Substitutions in a minibinder against Salmolysin

The starting design is an 82-residue minibinder with three helices, modelled against Salmolysin from Ruminococcus. All structures and changes in binding described here are predictions, not measurements.

Target sequence: MENADCGYRNEDEHIGRYINHLSKTLRYTTNAMMMKQGEIITGEQCRIIFYIAHRTAHGECVYQRDLEDDFGVKRSSVASILGNLEKSGYIARSVCEEDARIKRITLTEKGLRTSKQMYDNICRLEQYLSNGMTSHEREEFIRLMKLAIENLEKFKEE

Starting binder: MSFEDLSPEEQYRIFRQRQREFARQVREGSRLYMDEEGWSPEERAAIMAQVNRMLAEVLREMRRNYERGNKDDPFGLDYYFA

Backbone model:
Amino acid sequence: MENADCGYRNEDEHIGRYINHLSKTLRYTTNAMMMKQGEIITGEQCRIIFYIAHRTAHGECVYQRDLEDDFGVKRSSVASILGNLEKSGYIARSVCEEDARIKRITLTEKGLRTSKQMYDNICRLEQYLSNGMTSHEREEFIRLMKLAIENLEKFKEE
Amino acid sequence: MSFEDLSPEEQYRIFRQRQREFARQVREGSRLYMDEEGWSPEERAAIMAQVNRMLAEVLREMRRNYERGNKDDPFGLDYYFA
């Protein structure tokens, strides 16, 4: 018996293939929306602005070291990106009075506006993404994605 | 104790504290930028009025997300930027 059931050996049956393709398509689409609006030059800048907005929305203070630690990039790369964002008016940096080596990062009005535009784009994209799905299908899609994430997290713990 | 284990009253108190801190930090960042750029008092007042209008819109969206059950993730963005 040919074991067509054995494995997901048919790449068209691989959930991971479709997840990767969808993820890439979402990132490309989001970046294209922002570029058409003229607010952000690169995807890295967009991600950093969202990181700052996200942490700030949780009531946290954001420090330059947090970005260096969380983004897994070289310190010089983060410093260059932050310098460009500051020069362009998206963020402001200040030194901590207790330790001048500590630089705190805050959004400006321009940074906030860019974050809101991106949030609105994500919301619009979500409506477009779910077009043609019933409410039940959308809920099941989300549930199944969460289940897959949980399965991978359990595998890592083994 | 996790956020979900807190009473509704305590959850709301934390949410309001987050809103206040968010607004404080954005106003601070905007003032720091304007200080560096040397704008006139009239220009600063106009920009701060714009800042406050945008904050009102963002804070309203955070409240809508809270009411939809996204109490610990005000923008619903944790997954995108975790």

Binder helices 1 and 2 meet around target L112, which touches binder F22, V26, M54, L55 and V58. Helix 1 also reaches target T56 through E60, and R104, while helix 2 runs along target E109, R113, K116 and Y119. A loop and helix 3 cover target F50, H54, H58 and I122. Each variant is built on and compared with the incumbent, the best design so far. Substitutions always refer to the binder.

1. V26F replaces a helix 1 valine that rests against target L112. The substitution is predicted to be harmful. No reliable pose emerges, and the ring may be too large for the space the valine fills.

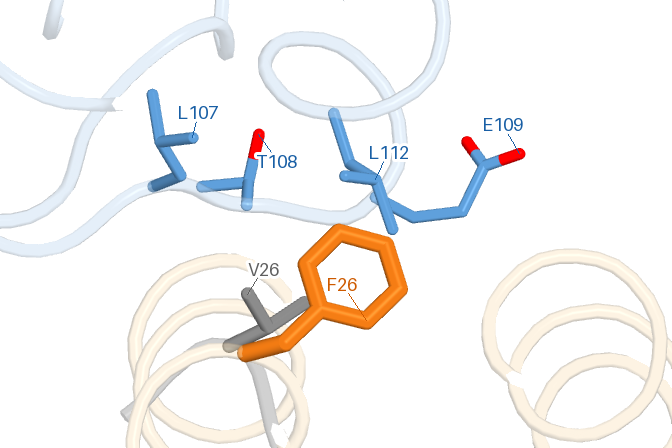
V26F is overlaid on the earlier design's pose near target E109 and L112, with the old side chain gray, the new one orange and target residues blue. The close-ups each come from a single predicted structure, whose polar contacts are dashed; the discussion ignores those that don't recur across predictions.

2. L55Y changes a helix 2 leucine that also touches target L112. By the model, this variant is less likely to bind. Its placement is uncertain, but a bulky, polar-tipped ring plausibly fits this nonpolar cluster poorly.

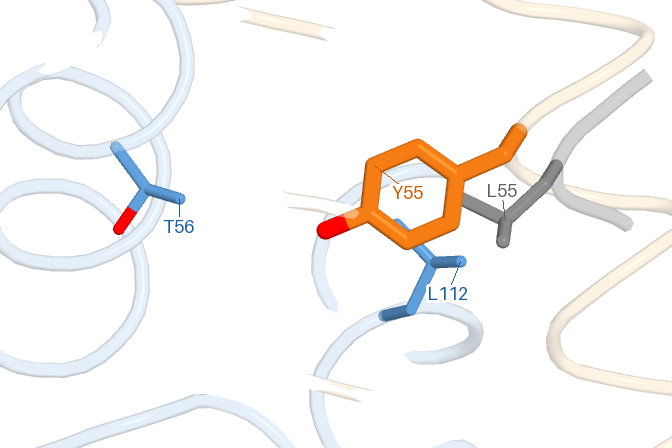
L55Y is overlaid on the earlier design's pose beside target T56 and L112.

3. Q25N/L55I alters the same leucine and a helix 1 glutamine, which lies against target T56 and hydrogen-bonds to the backbone of E60. The pair is predicted to be harmful. There is no dependable pose. Asparagine may fall short of the backbone, or isoleucine may branch in the wrong place, and the two effects cannot be separated.

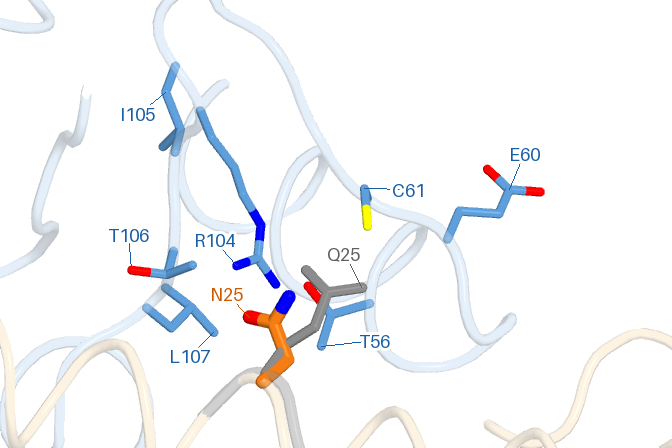
Q25N is shown with target T56, E60 and R104.

4. E21I/F22I changes neighbors in helix 1, where E21 touches target G59 and F22 spans target T56, A57 and L112. This variant is less likely to bind, by the model. It has no trustworthy pose. Losing the broad ring could leave a gap, though E21I may also contribute.

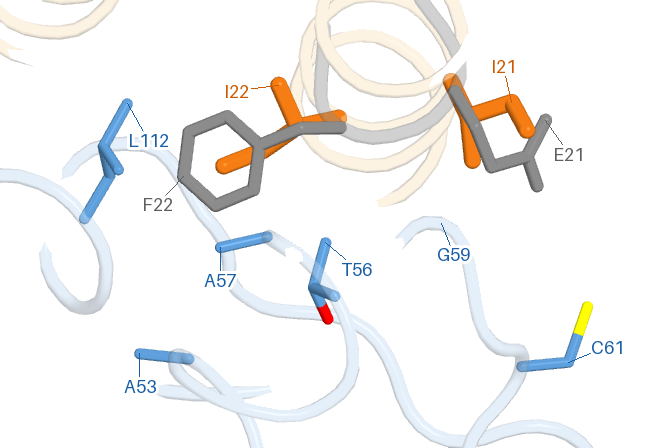
E21I/F22I is shown with target T56, A57, G59 and L112.

5. R18Q replaces a helix 1 arginine that leans on target H58 and hydrogen-bonds to its backbone. The change is predicted to be harmless, with no clear gain, and the incumbent stays. Glutamine keeps both interactions and adds target G59, while binder Y79 meets target I122. A positive charge seems unnecessary here.

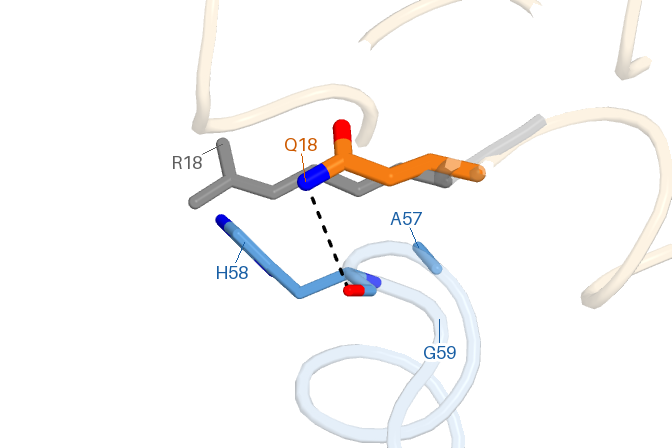
R18Q is shown beside target A57, H58 and G59.

6. E28V removes a helix 1 glutamate that forms a salt bridge with target R104. The model makes binding less likely. No convincing pose is found. Valine cannot pair with arginine, but its β-branched shape is also unfavorable in a helix, so the charge need not be the cause.

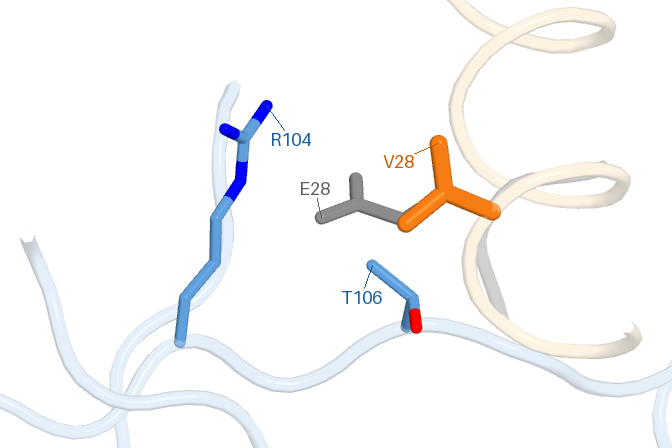
E28V is shown near target R104 and T106.

7. E61D/Y80L changes E61 in helix 2, which touches and hydrogen-bonds to target Y119, and Y80 in helix 3, which rests on target I122. The pair is predicted to be very helpful and becomes the incumbent. D61 keeps touching Y119 and trades the hydrogen bond for a salt bridge with target K116, despite the like charge of D120 nearby. L80 only grazes target F50 and I122.

Elsewhere, binder D78 gains a hydrogen bond to target H58 and binder F81 reaches H54, while binder V58 leaves L112 and binder D72 loses its backbone bond to H58. The salt bridge or a reseated helix 3 could explain the gain, but neither substitution is tested alone.

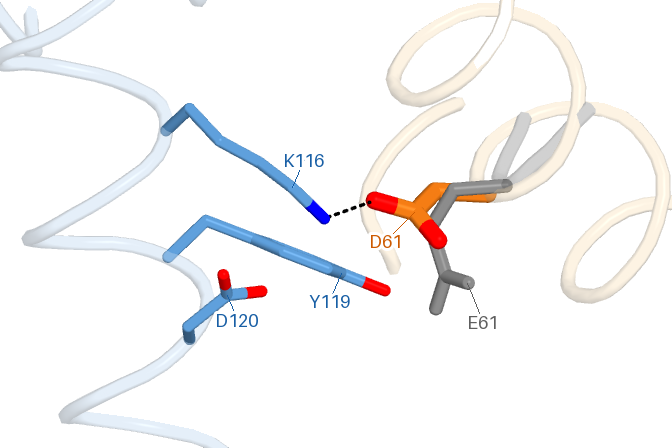
E61D is shown among target K116, Y119 and D120.

8. D73Q/F81L alters a loop aspartate that skims target H58 and a helix 3 phenylalanine lying on target F50, Y51 and H54. By the model, the variant is far less likely to bind. Both new residues keep the same partners, and binder F75 and L80 settle onto F50, but binder D78 loses its bond to H58. Leucine may cover the aromatic patch less well, or the loop may depend on D73.

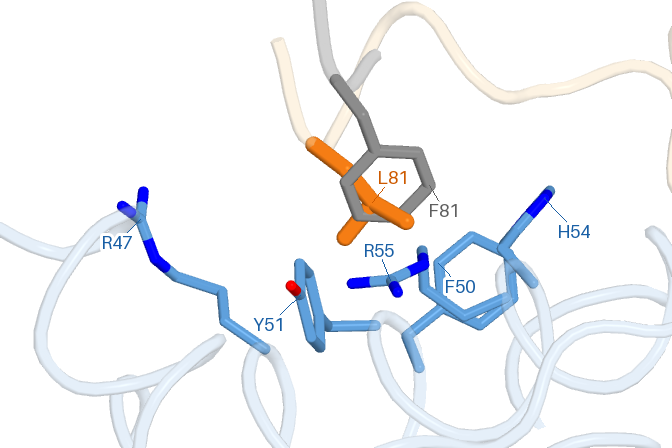
F81L is shown against target F50, Y51 and H54.

9. Q50K replaces a helix 2 glutamine in marginal contact with target E109 and R113. It is predicted to be very harmful. The lysine lies against E109 without a salt bridge, and binder D72 regains its bond to H58. These contacts do not explain the loss.

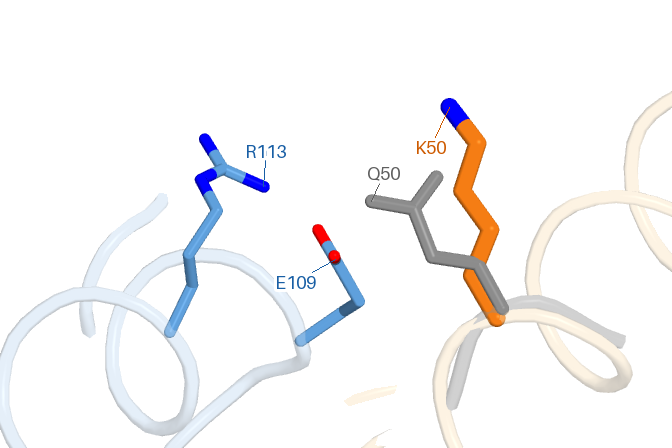
Q50K is shown near target E109 and R113.

10. M54L changes a helix 2 methionine that sits on target L112 and R113. This variant is more likely to bind, by the model, and is carried forward as the incumbent. Leucine keeps both partners and adds target E109. Its compact, less flexible side chain probably fits this face of the target helix more snugly.

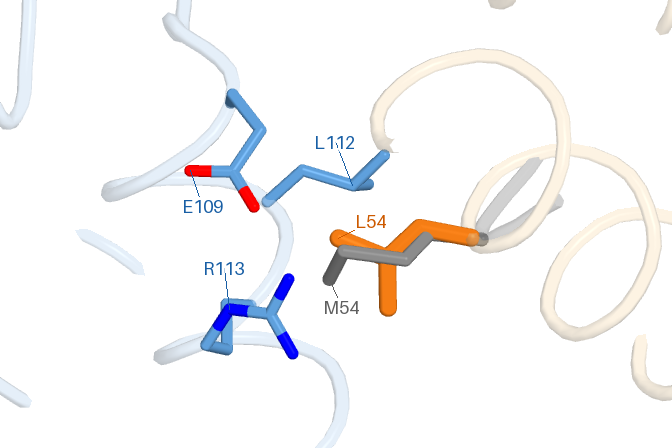
M54L is shown against target E109, L112 and R113.

11. Q25E puts a charge on the helix 1 residue that touches target T56 and bonds to the backbone of E60. The prediction is that it is harmful. Glutamate keeps T56 and forms a salt bridge with target R104, but the backbone bond goes. Binder E21 also leaves G59, and binder D78 no longer rests on H54. Glutamine's amide can donate a hydrogen bond where a carboxylate cannot, which may matter more than the ion pair.

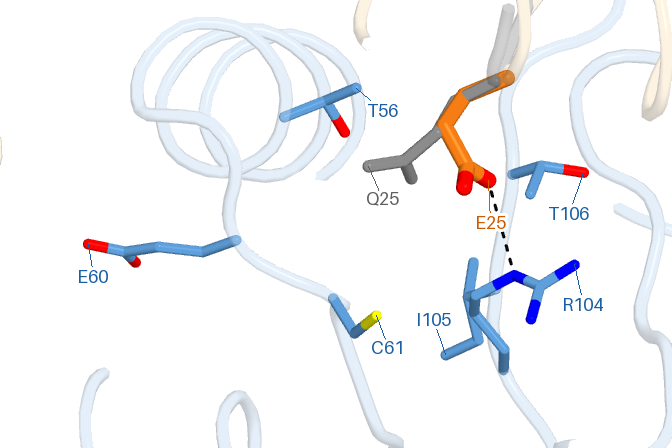
Q25E is shown with target T56, E60 and R104.

12. Q50K is now made in the incumbent carrying L54, where the glutamine lies against target E109. Here it is predicted to be harmless but no improvement, so it is not kept. Lysine again touches E109 without a salt bridge. Binder L54 shifts from E109 to K116, and binder Q25 gains a hydrogen bond to R104. The contrast with variant 9 suggests that the effect depends on residue 54, one helical turn away.

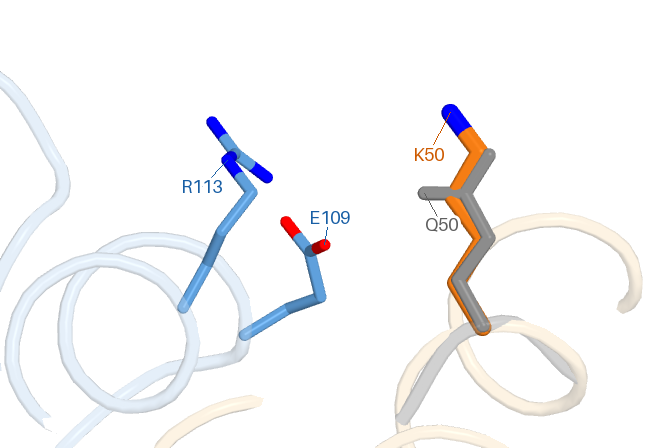
Q50K is shown beside target E109 and R113.

13. R18H replaces the arginine that contacts target H58 and its backbone. Binding becomes much less likely, by the model. Histidine makes the same local contacts as glutamine did, so they do not explain the difference. Farther off, binder I47 leaves target E109, binder F75 and D78 lose packing against H54, and binder E36 approaches the like-charged E86. A rigid ring may shift the whole binder where a flexible chain adapts.

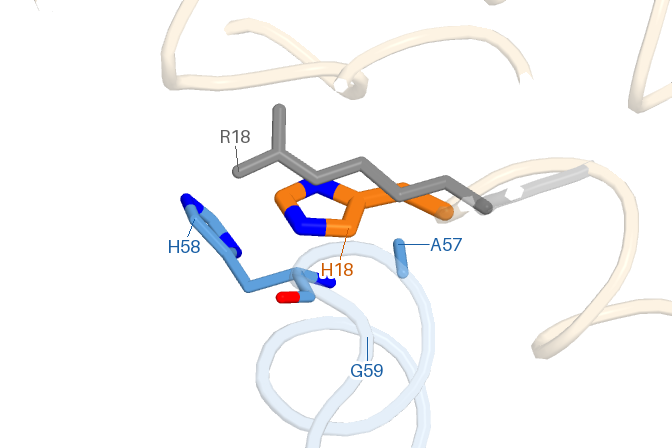
R18H is shown beside target A57, H58 and G59.

14. F22W enlarges the helix 1 ring, which in this incumbent covers target A53, T56, A57 and L112. The substitution is predicted to be strongly harmful. The binder cannot be placed with confidence, and the indole probably overfills a site that suits phenylalanine.

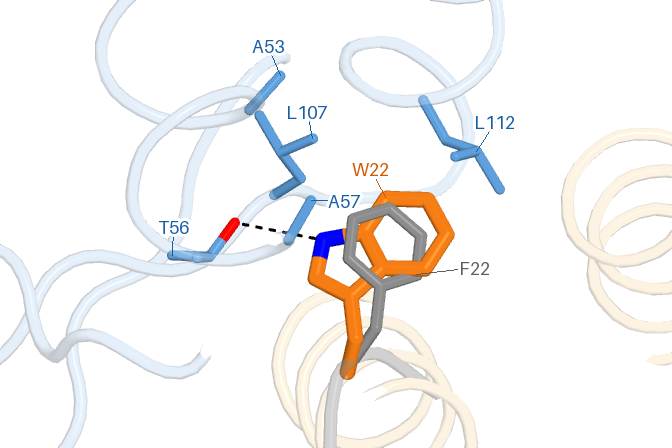
F22W is shown among target A53, T56, A57 and L112.

15. E28Y replaces the glutamate paired with target R104. The variant is about as likely to bind, by the model, and the incumbent stands. Tyrosine only brushes target S94, R104 and T106, and binder M62 leaves A57. The salt bridge thus appears dispensable, which points to shape or helix preference as the trouble with valine in variant 6.

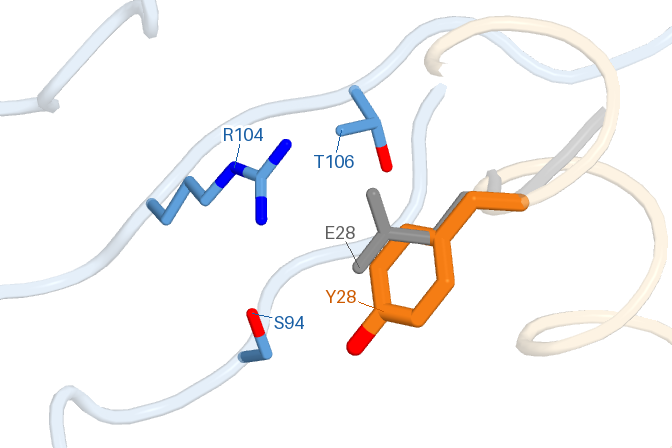
E28Y is shown near target S94, R104 and T106.

16. V58I adds a carbon to a helix 2 valine that touches target K116. This is predicted to be very harmful. Isoleucine keeps K116 and reaches L112, binder N65 bonds to Y119 and binder F81 meets R47, while binder D78 stops resting on H54. The added contacts do not account for the result, though crowding near L112 is possible.

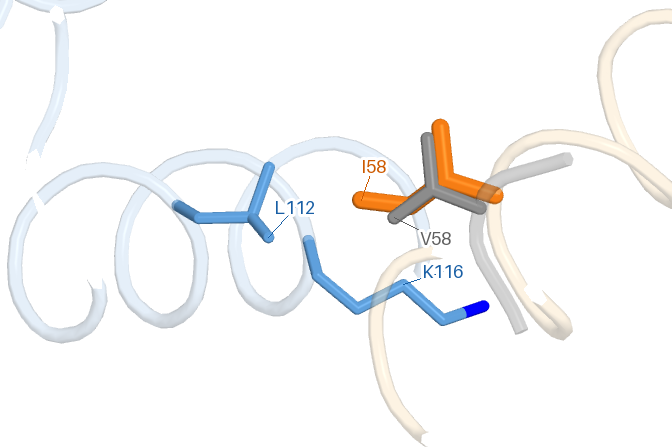
V58I is shown with target L112 and K116.

17. F22P/E28L changes both the ring over target A53, T56, A57 and L112 and the salt-bridge partner of target R104. The model rates this variant far less likely to bind. No reliable pose is obtained. Proline removes the ring and probably distorts helix 1, but the share due to E28L is unknown.

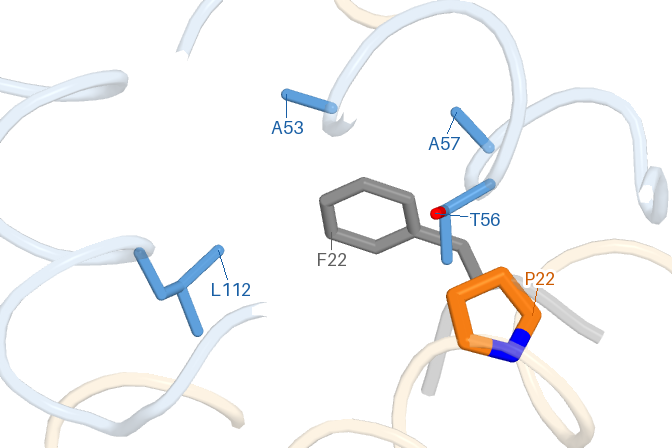
F22P is shown with target A53, T56, A57 and L112.

The best design is variant 10, which carries M54L/E61D/Y80L. It has a confidently modelled interface and is predicted to be far more likely to bind than the start.

Final binder: MSFEDLSPEEQYRIFRQRQREFARQVREGSRLYMDEEGWSPEERAAIMAQVNRLLAEVLRDMRRNYERGNKDDPFGLDYLFA

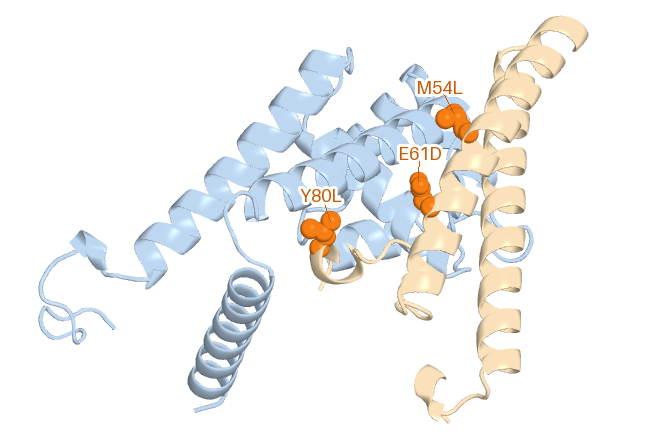
The final complex shows the target in pale blue and the binder in pale orange, with side chains that differ from the start as orange spheres.

The predictions favor closely fitted nonpolar side chains around target L112: binder F22, V26, L54 and L55, with V58 alongside on K116. Greater bulk at 22, 26, 55 or 58 is disfavored, and so is each tested variant lacking F22. Near target T56 through E60, they favor glutamine at binder 25 and a flexible hydrogen-bonding residue at 18, either arginine or glutamine.

They also favor D61, beside target K116 and Y119, together with L80. In that design, binder D78 bonds to target H54 and H58, and binder F81 covers target F50, Y51 and H54. Charge matching alone is a poor guide, since binder 28 accepts tyrosine in place of glutamate, while E25 and K50 bring no predicted benefit. Histidine at 18, valine at 28 and the D73Q/F81L pair are, by the model, best avoided.